Reading an antibody interface on an acidic, greasy helix of a histidine kinase

The target was a histidine kinase from the Rhizobium/Agrobacterium group, and the sequence used may be one domain of it. The binder was an antibody Fv, with a heavy chain (HC) and a light chain (LC). Nothing described here was made or tested in a laboratory: structures and binding outcomes alike are computed.

Target sequence: MTHKTVLLVEDEMFVALDIQMTLEDEGWEVSGPFATTREALEFLEANVVDCAILDVRLTDGEVFPVADLLTESGIPFVFHSGHANPAKLQQEYLQALVCQKPCHPTALVERLISSRVKGRAA

Starting binder: VH: QVQLVQSGAEVKKPGSSVKVSCKASGGTNRRQFDSWVRQAPGQGLEWMGGIFPGNGRKNYAQKFQGRVTITADESTSTAYMELSSLRSEDTAVYYCARATILNGGADFWGQGTLVTVSS VL: DIVMTQSPDSLAVSLGERATINCKSSQSLYDSYWKEDGLAWYQQKPGQPPKLLIYWASKRESGVPDRFSGSGSGTDFTLTISSLQAEDVAVYYCQQSRSWPLTFGQGTKVEIK

Structure prediction before any mutation:
């Protein structure tokens, strides 16, 4: 049986909990939420996830080192973005989808599912 | 219906610690946020910190960082706030509070616990 | 930290008259994820814990009389008691939940004139 494990990187704690609970209601196992790029990278050193949701801007910097590692590992992901140009993000990360804030948790899950299909087909 | 019941009043000496408990009854929701708020005599409300029982994450006001520890015991539906290195200005009523709409304000409050710090 | 400033510090209003309390934040409380302003109003009667009246700036909490209403957005918010009752004598606090740490206004004492 294949687990649906998603890495969640989000530093706004109210948002992180809402997303986590929505994912768990949909049958996902959530790794995190991680508030920092450092915590997420440390987790990925020892653990495997099926996909990820990444908030572009975190308190300790931008999430791009995590996105780079996930890309290198062939792991699909969705950017949850309030700041970045969606087209630019997709150009820089061909296998990623973007959910531009405001982004309802249901839409975020739909993007996550789509990112797994896109990554698999590539 | 949620009810929050706090431990009883305490008298403490400066330099000691206090641990206040807050037991929830009437149900638990994973989408909740538990806060600790204090009120010194004749003063306003001061947020100290909070915890998300659903994932265990915590946040502390900078003023209390290093002195406050907030924990939750899911098996007993009890939250705790421990404040160390007590000073006379820590004399206050300490409230636990619960927001069942995450960022929508605390809709349930404990009865308050008076902590008196005196030599 | 977001500073919450209430005005006035105290207010005396005749029974049945309108009471208006203002709350100003040092930063916008609008949150694009929630599509709401992260602002709550509380009532605290002597010897009692605070009681939630209004959340998300304008949403009345269950069981709160409809004479209480909240309005405003961004940085400027108002609590209105349309017809003051004797049981409304209390201190009223606004609180923001937009940014950590959560912060309260200093409170507004409402009394019967």
């Amino acid at each position: 049986m294949t687990h649906k494990t998603v890495l969640l990187v989000e530093d706004e704690m109210f948002v992180a909990l809402d997303i986590q609970m929505t994912l768990e209601d949909e049958g996902w196992e959530v790794s995190g939420p991680f508030a920092t790029t450092r915590e997420a990278l440390e987790f990925l050193e020892a653990n495997v996830v099926d996909c990820a949701i990444l908030d572009v801007r975190l308190t300790d910097g931008e999430v791009f080192p995590v996105a780079d590692l996930l890309t290198e590992s062939g792991i699909p992901f969705v950017f949850h973005s309030g700041h970045a140009n969606p087209a630019k993000l997709q150009q820089e990360y061909l296998q990623a989808l973007v959910c531009q804030k405001p982004c309802h948790p249901t839409a975020l899950v739909e993007r996550l599912i789509s990112s797994r299909v896109k990554g698999r087909a590539a | 219906q949620v009810q929050l019941v706090q431990s009883g009043a305490e008298v403490k000496k400066p330099g000691s610690s206090v641990k206040v408990s807050c037991k929830a009854s009437g149900g638990t929701n994973r989408r909740q946020f538990d806060s600790w708020v204090r009120q010194a005599p004749g003063q306003g409300l001061e947020w100290m910190g909070g915890i998300f029982p659903g994932n265990g994450r915590k946040n502390y006001a900078q003023k209390f960082q290093g002195r406050v520890t907030i924990t939750a015991d899911e098996s007993t539906s009890t939250a705790y706030m421990e404040l160390s290195s007590l000073r006379s200005e820590d004399t206050a009523v300490y409230y636990c509070a619960r927001a069942t709409i995450l960022n929508g304000g605390a809709d349930f409050w404990g009865q308050g616990t008076l902590v008196t710090v005196s030599s | 930290d977001i500073v919450m400033t209430q005005s006035p510090d105290s207010l005396a209003v005749s029974l049945g008259e309108r009471a208006t309390i203002n709350c100003k934040s040092s930063q916008s409380l609008y949150d694009s994820y929630w599509k709401e302003d992260g602002l709550a109003w509380y009532q605290q009667k002597p010897g009692q814990p605070p009681k939630l009246l209004i959340y998300w700036a304008s949403k009345r909490e269950s069981g709160v009389p409809d004479r209480f209403s909240g309005s405003g957005s961004g940085t400027d918010f108002t609590l209105t008691i349309s017809s003051l009752q004797a049981e409304d004598v209390a201190v009223y606090y606004c609180q923001q939940s937009r940014s950590w740490p959560l912060t309260f206004g200093q409170g507004t004492k409402v009394e019967i004139k």

Residues were numbered sequentially along each chain shown. The chemical problem lay in the target's surface. Its main helix offered greasy side chains, M13, F14, V15 and L17, beside acidic ones, D18, E24 and D25, with E12 in the loop just before. A binder had to cover the first group without leaving the second unsatisfied. Each step below tried one replacement on the reference, meaning the best design so far. At first, that was the starting binder.

Within the binder, the LC Y33I change was predicted to decrease affinity for the target, by a large margin, so the reference stayed. Y33 sat in CDR-L1, where it packed on the target's V15, D18, I19 and H80 and hydrogen-bonded to D18. No reliable placement was modelled for I33, so its contacts could not be read. Isoleucine is greasy but has neither a ring nor a hydroxyl, which probably left this mixed pocket poorly served.

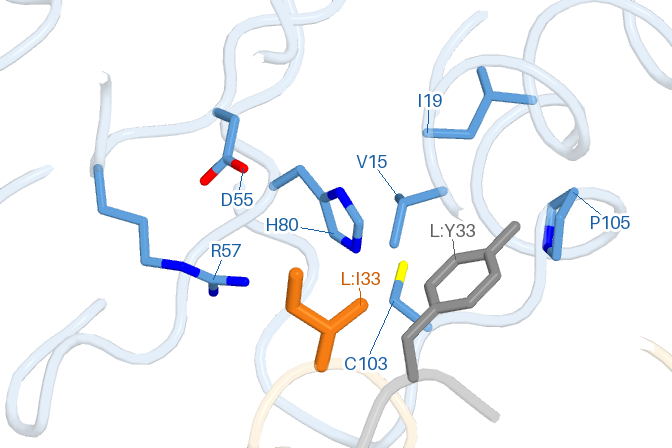
Close-up of LC Y33I, with the old side chain in gray, the new one in orange and target residues, including V15, I19 and H80, in blue. The close-ups each come from a single predicted structure, whose polar contacts are dashed; the text counts only contacts that most of the models share.

The next step computed LC Y33Q against the reference, and the predicted outcome was strongly negative for binding. The reference was kept. The tyrosine contacts at stake were the same, and again the model gave no dependable position for the new side chain. Glutamine is polar and able to hydrogen-bond, but it is not aromatic, so polarity alone was probably no substitute for the ring.

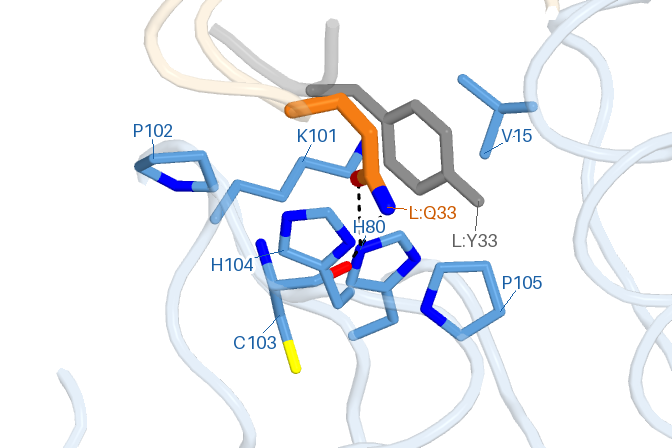
Close-up of LC Y33Q, with target residues including V15, H80, K101 and P105.

For LC Y33V, the annotation read: probably a much worse binder. The reference did not change. Valine is smaller than tyrosine and cannot hydrogen-bond through its side chain. Its pose was also unreliable, so the likely reason, lost aromatic surface over V15, I19 and H80, remains an inference.

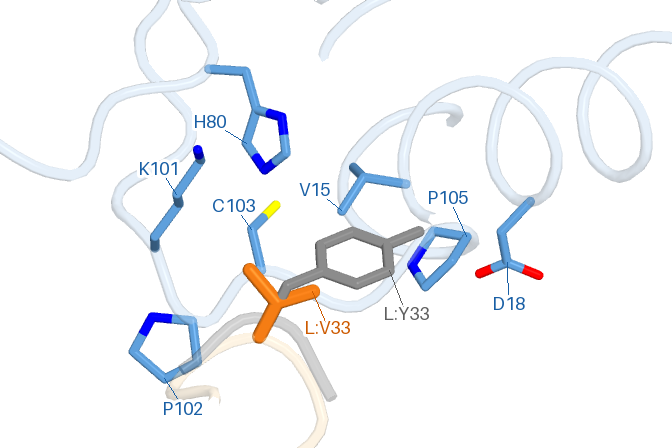
Close-up of LC Y33V, laid onto the earlier design's pose, with target residues including V15, D18 and H80.

The fourth step turned to the heavy chain and HC R31M. Had it gone ahead, the reference would have remained the better binder of the target, by prediction, and so it was retained. R31, in CDR-H1, formed salt bridges with the target's D18 and D25, hydrogen-bonded to T22 and to the backbone of D18, and packed on M21. M31 kept only the packing on M21. Nearby, HC R57 exchanged a hydrogen bond to the backbone of P33 for ones to the backbones of E10 and D11. The probable cost was the positive charge facing two acids.

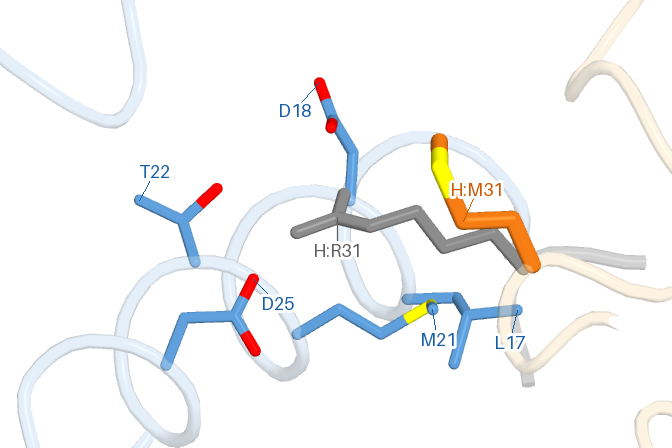
Close-up of HC R31M, with target residues L17, D18, M21, T22 and D25.

Within the binder, the LC Y33D change was predicted to decrease affinity greatly, and the reference stood. This replacement put a negative charge where tyrosine had packed and hydrogen-bonded beside the target's D18. The modelled position was not trustworthy. Repulsion between like charges may have added to the loss of the ring, but the uncharged replacements at this position had fared badly too, so charge cannot be the whole account.

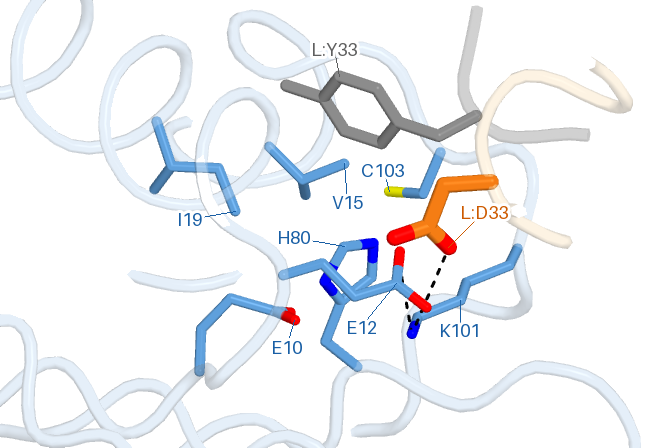
Close-up of LC Y33D, with target residues including E12, V15, I19 and H80.

LC S32G was then computed against the reference, with a predicted outcome that was flat for binding. It was not carried forward. S32, next door in CDR-L1, only grazed the target's K101 and P102, and G32 only grazed P102 and C103. A hydrogen bond from HC R31 to T22 disappeared from the model without a visible penalty. With so little side chain involved, a small effect was reasonable.

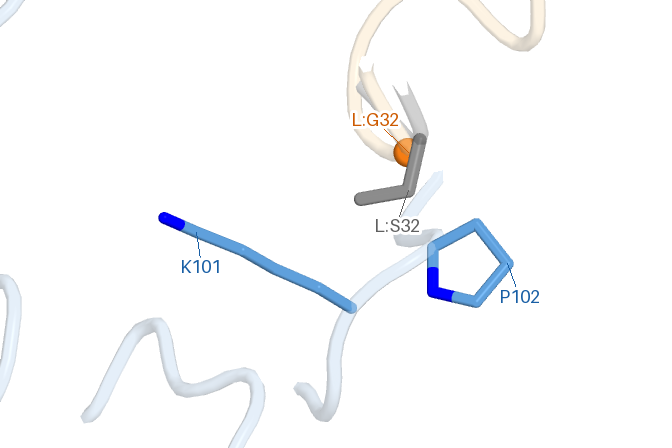
Close-up of LC S32G, with target residues K101 and P102.

The annotation for LC W34E was: probably a much worse binder. The reference held. W34, also in CDR-L1, packed on the target's F14, V15 and D18. For E34 there was no reliable pose. Glutamate is smaller and negatively charged, a poor match for greasy F14 and V15 and for acidic D18, which probably explains the result.

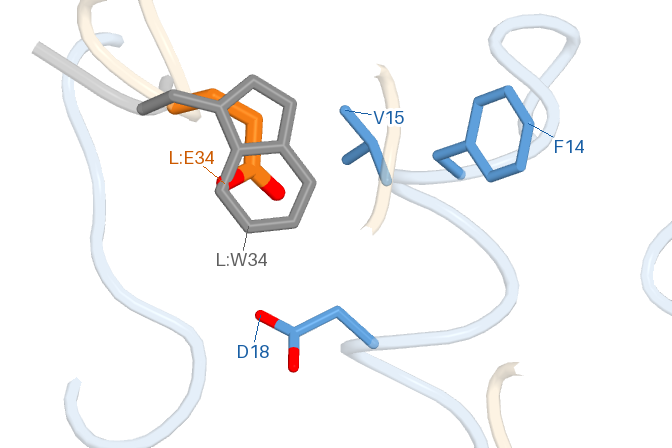
Close-up of LC W34E, with target residues F14, V15 and D18.

LC W34I asked whether a greasy side chain without a ring would serve in the same place. If it had gone ahead, the reference would have been much the better binder of the target, by prediction, so it was not replaced. The model could not settle where I34 belonged. Since isoleucine is hydrophobic, greasiness alone was apparently not enough; the broad aromatic surface of tryptophan probably mattered.

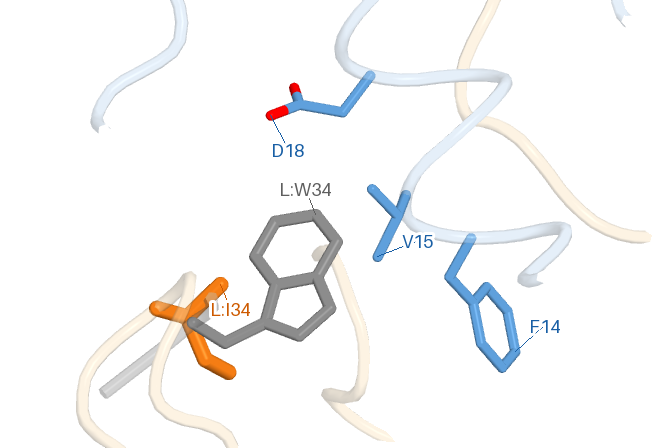
Close-up of LC W34I, laid onto the earlier design's pose, with target residues F14, V15 and D18.

Within the binder, the LC Y33S change was predicted to decrease affinity for the target by a wide margin, leaving the reference as it was. Serine keeps a hydroxyl but loses the ring, and its placement was uncertain. The hydroxyl by itself was thus probably too little to replace tyrosine's combined packing and hydrogen bond.

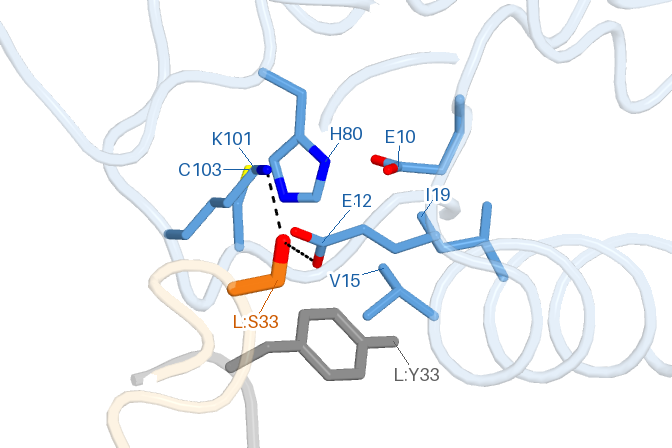
Close-up of LC Y33S, with target residues including E12, V15, I19 and H80.

LC W100Y, in CDR-L3, was computed against the reference, and its predicted outcome was negative for binding. The reference was unchanged. W100 packed on the target's M13 and F14 and hydrogen-bonded to E12. Y100 kept both packing contacts but not the hydrogen bond, so the weaker prediction probably reflected an acid left without its partner.

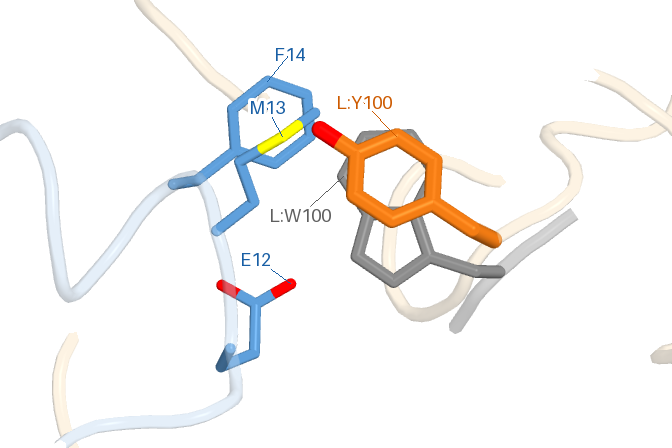
Close-up of LC W100Y, with target residues E12, M13 and F14.

For HC L102K, the annotation was: probably a worse binder. The reference remained. L102, in CDR-H3, packed on the target's F14 and L17. K102 lost both contacts and merely grazed D18. Its neighbor HC I101 moved in to pack on F14, L17 and D18, while HC N103 lost its packing on F14 and HC R31 its hydrogen bond to T22. A charged side chain was probably a poor fit for this greasy patch, despite the acid close by.

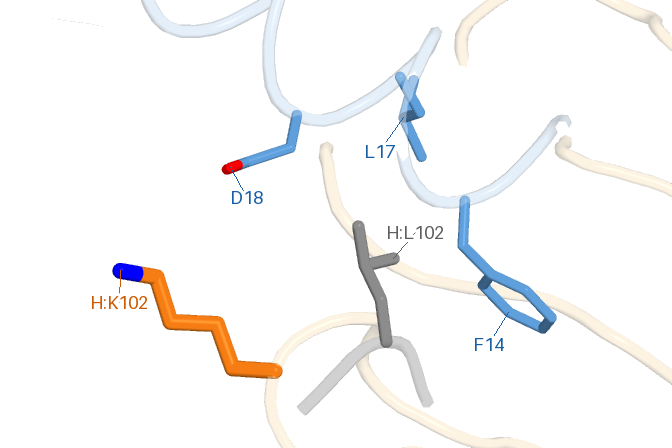
Close-up of HC L102K, with target residues F14, L17 and D18.

HC R30F came next, and had it gone ahead the reference would have been predicted to remain by far the better binder of the target. It was therefore kept. R30, in CDR-H1, formed a salt bridge with the target's E24 and packed on M21. The model did not place F30 reliably. Phenylalanine could in principle pack on a methionine, but it carries no charge to answer the glutamate, which is the likely weakness.

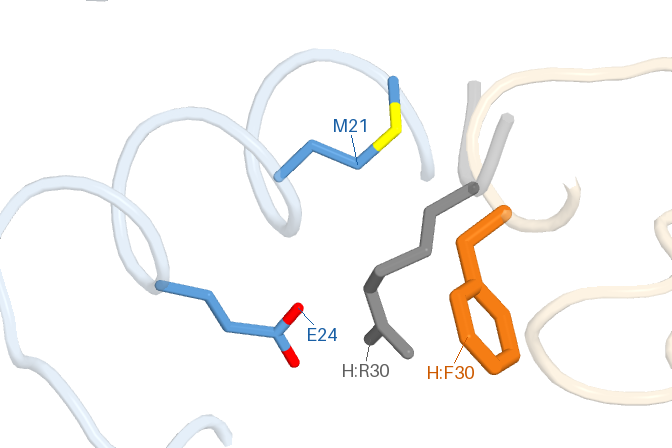
Close-up of HC R30F, with target residues M21 and E24.

Within the binder, the HC L102M change was predicted not to alter affinity for the target, and the reference was left alone. M102 packed on the target's F14 and L17, just as L102 had. Both side chains are uncharged, flexible and greasy, so an even exchange was plausible.

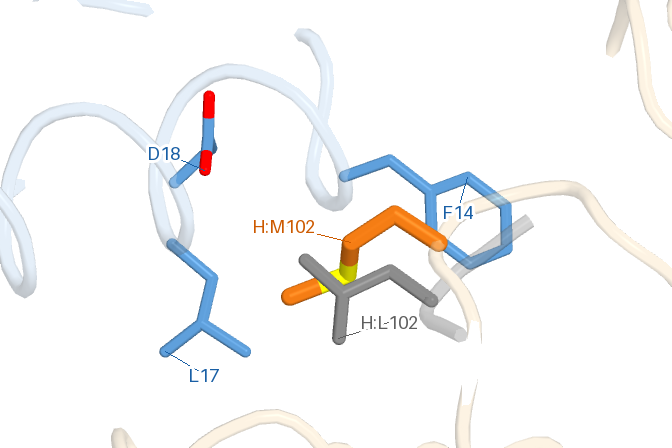
Close-up of HC L102M, with target residues F14, L17 and D18.

LC W100R was computed against the reference, and the predicted outcome was positive for binding. It became the new reference, and R100 was carried forward. The new side chain gave up the tryptophan's contacts and only skimmed the target's D11 and M13. Around it, LC R98 gained a salt bridge with E12, and HC F33 and LC L102 gained packing on M13, while HC R57 lost its hydrogen bond to the backbone of P33. Added positive charge beside an acidic loop probably helped, though the gain appeared mostly in neighboring contacts.

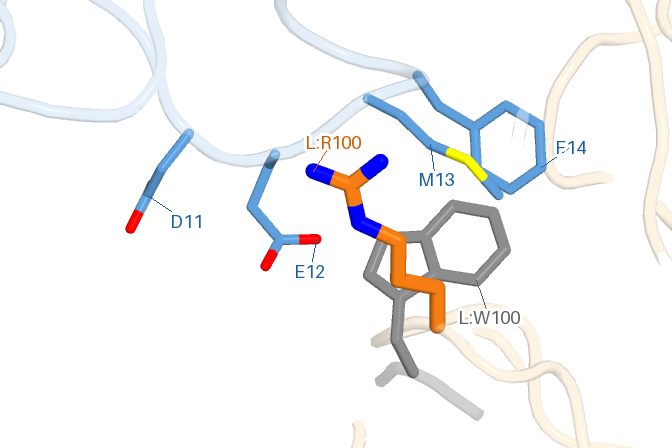
Close-up of LC W100R, with target residues D11, E12, M13 and F14.

The annotation for HC R57K, made on the reference carrying LC R100, was: probably a better binder. It too was carried forward. R57, in CDR-H2, had packed on the target's P33; K57 lightly touched G32 and P33. Positive charge was preserved, but the contacts do not explain the improvement.

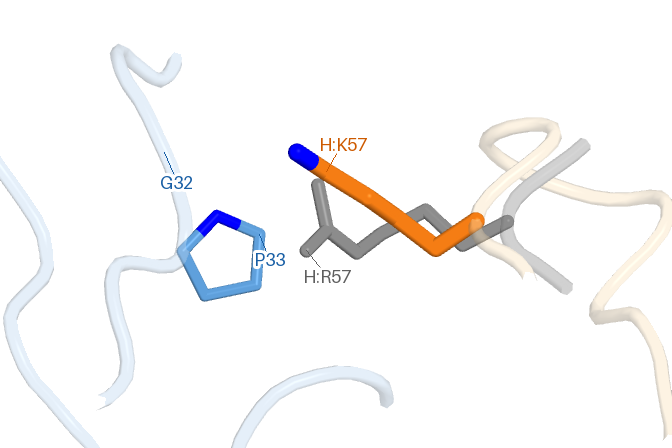
Close-up of HC R57K, with target residues G32 and P33.

HC F33N was tried on the reference carrying both replacements. If it had gone ahead, that reference would have been much the better binder of the target, by prediction, so N33 was rejected. F33, in CDR-H1, packed on the target's M13 and F14. N33 held on to F14 but lost M13, and M13 also lost LC L102, while HC N55 no longer packed on Q20. A small polar side chain was probably unable to fill the space of a greasy ring.

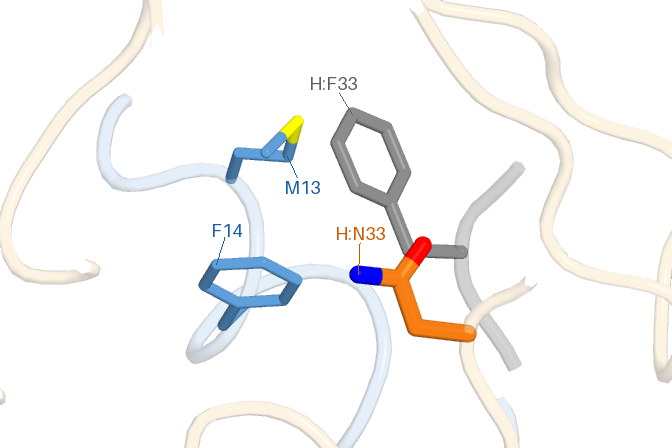
Close-up of HC F33N, with target residues M13 and F14.

The best design overall was therefore the starting binder with LC W100R and HC R57K, predicted to bind far better than the start. Its modelled interface was held with moderate confidence.

Best design: VH: QVQLVQSGAEVKKPGSSVKVSCKASGGTNRRQFDSWVRQAPGQGLEWMGGIFPGNGKKNYAQKFQGRVTITADESTSTAYMELSSLRSEDTAVYYCARATILNGGADFWGQGTLVTVSS VL: DIVMTQSPDSLAVSLGERATINCKSSQSLYDSYWKEDGLAWYQQKPGQPPKLLIYWASKRESGVPDRFSGSGSGTDFTLTISSLQAEDVAVYYCQQSRSRPLTFGQGTKVEIK

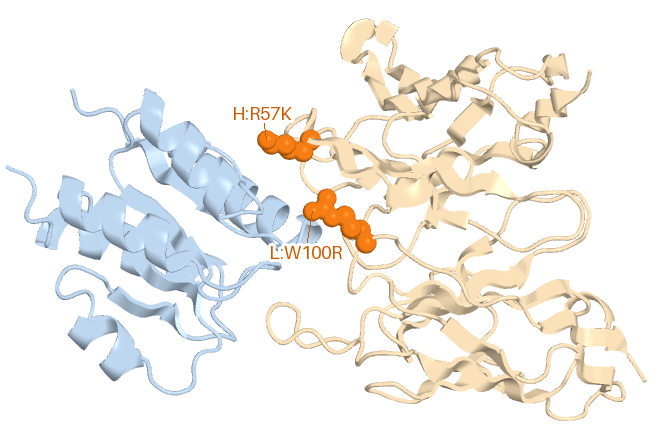
The whole complex, with the target in pale blue, the binder in pale orange and the side chains that differ from the start as orange spheres.

What does this target want from a binder? The predictions favor aromatic side chains at three positions: tyrosine at LC 33, where five ringless replacements failed; tryptophan at LC 34; and phenylalanine at HC 33. They favor arginine at HC 30 and HC 31, facing E24, D18 and D25. HC 102 should be uncharged and greasy, with leucine and methionine about equal. At LC 100, arginine was favored over tryptophan, and tryptophan over tyrosine, near the acidic loop. At HC 57, lysine was favored over arginine, for reasons the contacts leave open. LC 32 tolerated glycine and seems to matter little. The predictions advise against acidic side chains at LC 33 and LC 34, and against losing positive charge opposite the helix's acids. One untested concern remains: LC D31 lies close to the target's E12, a pairing of like charges.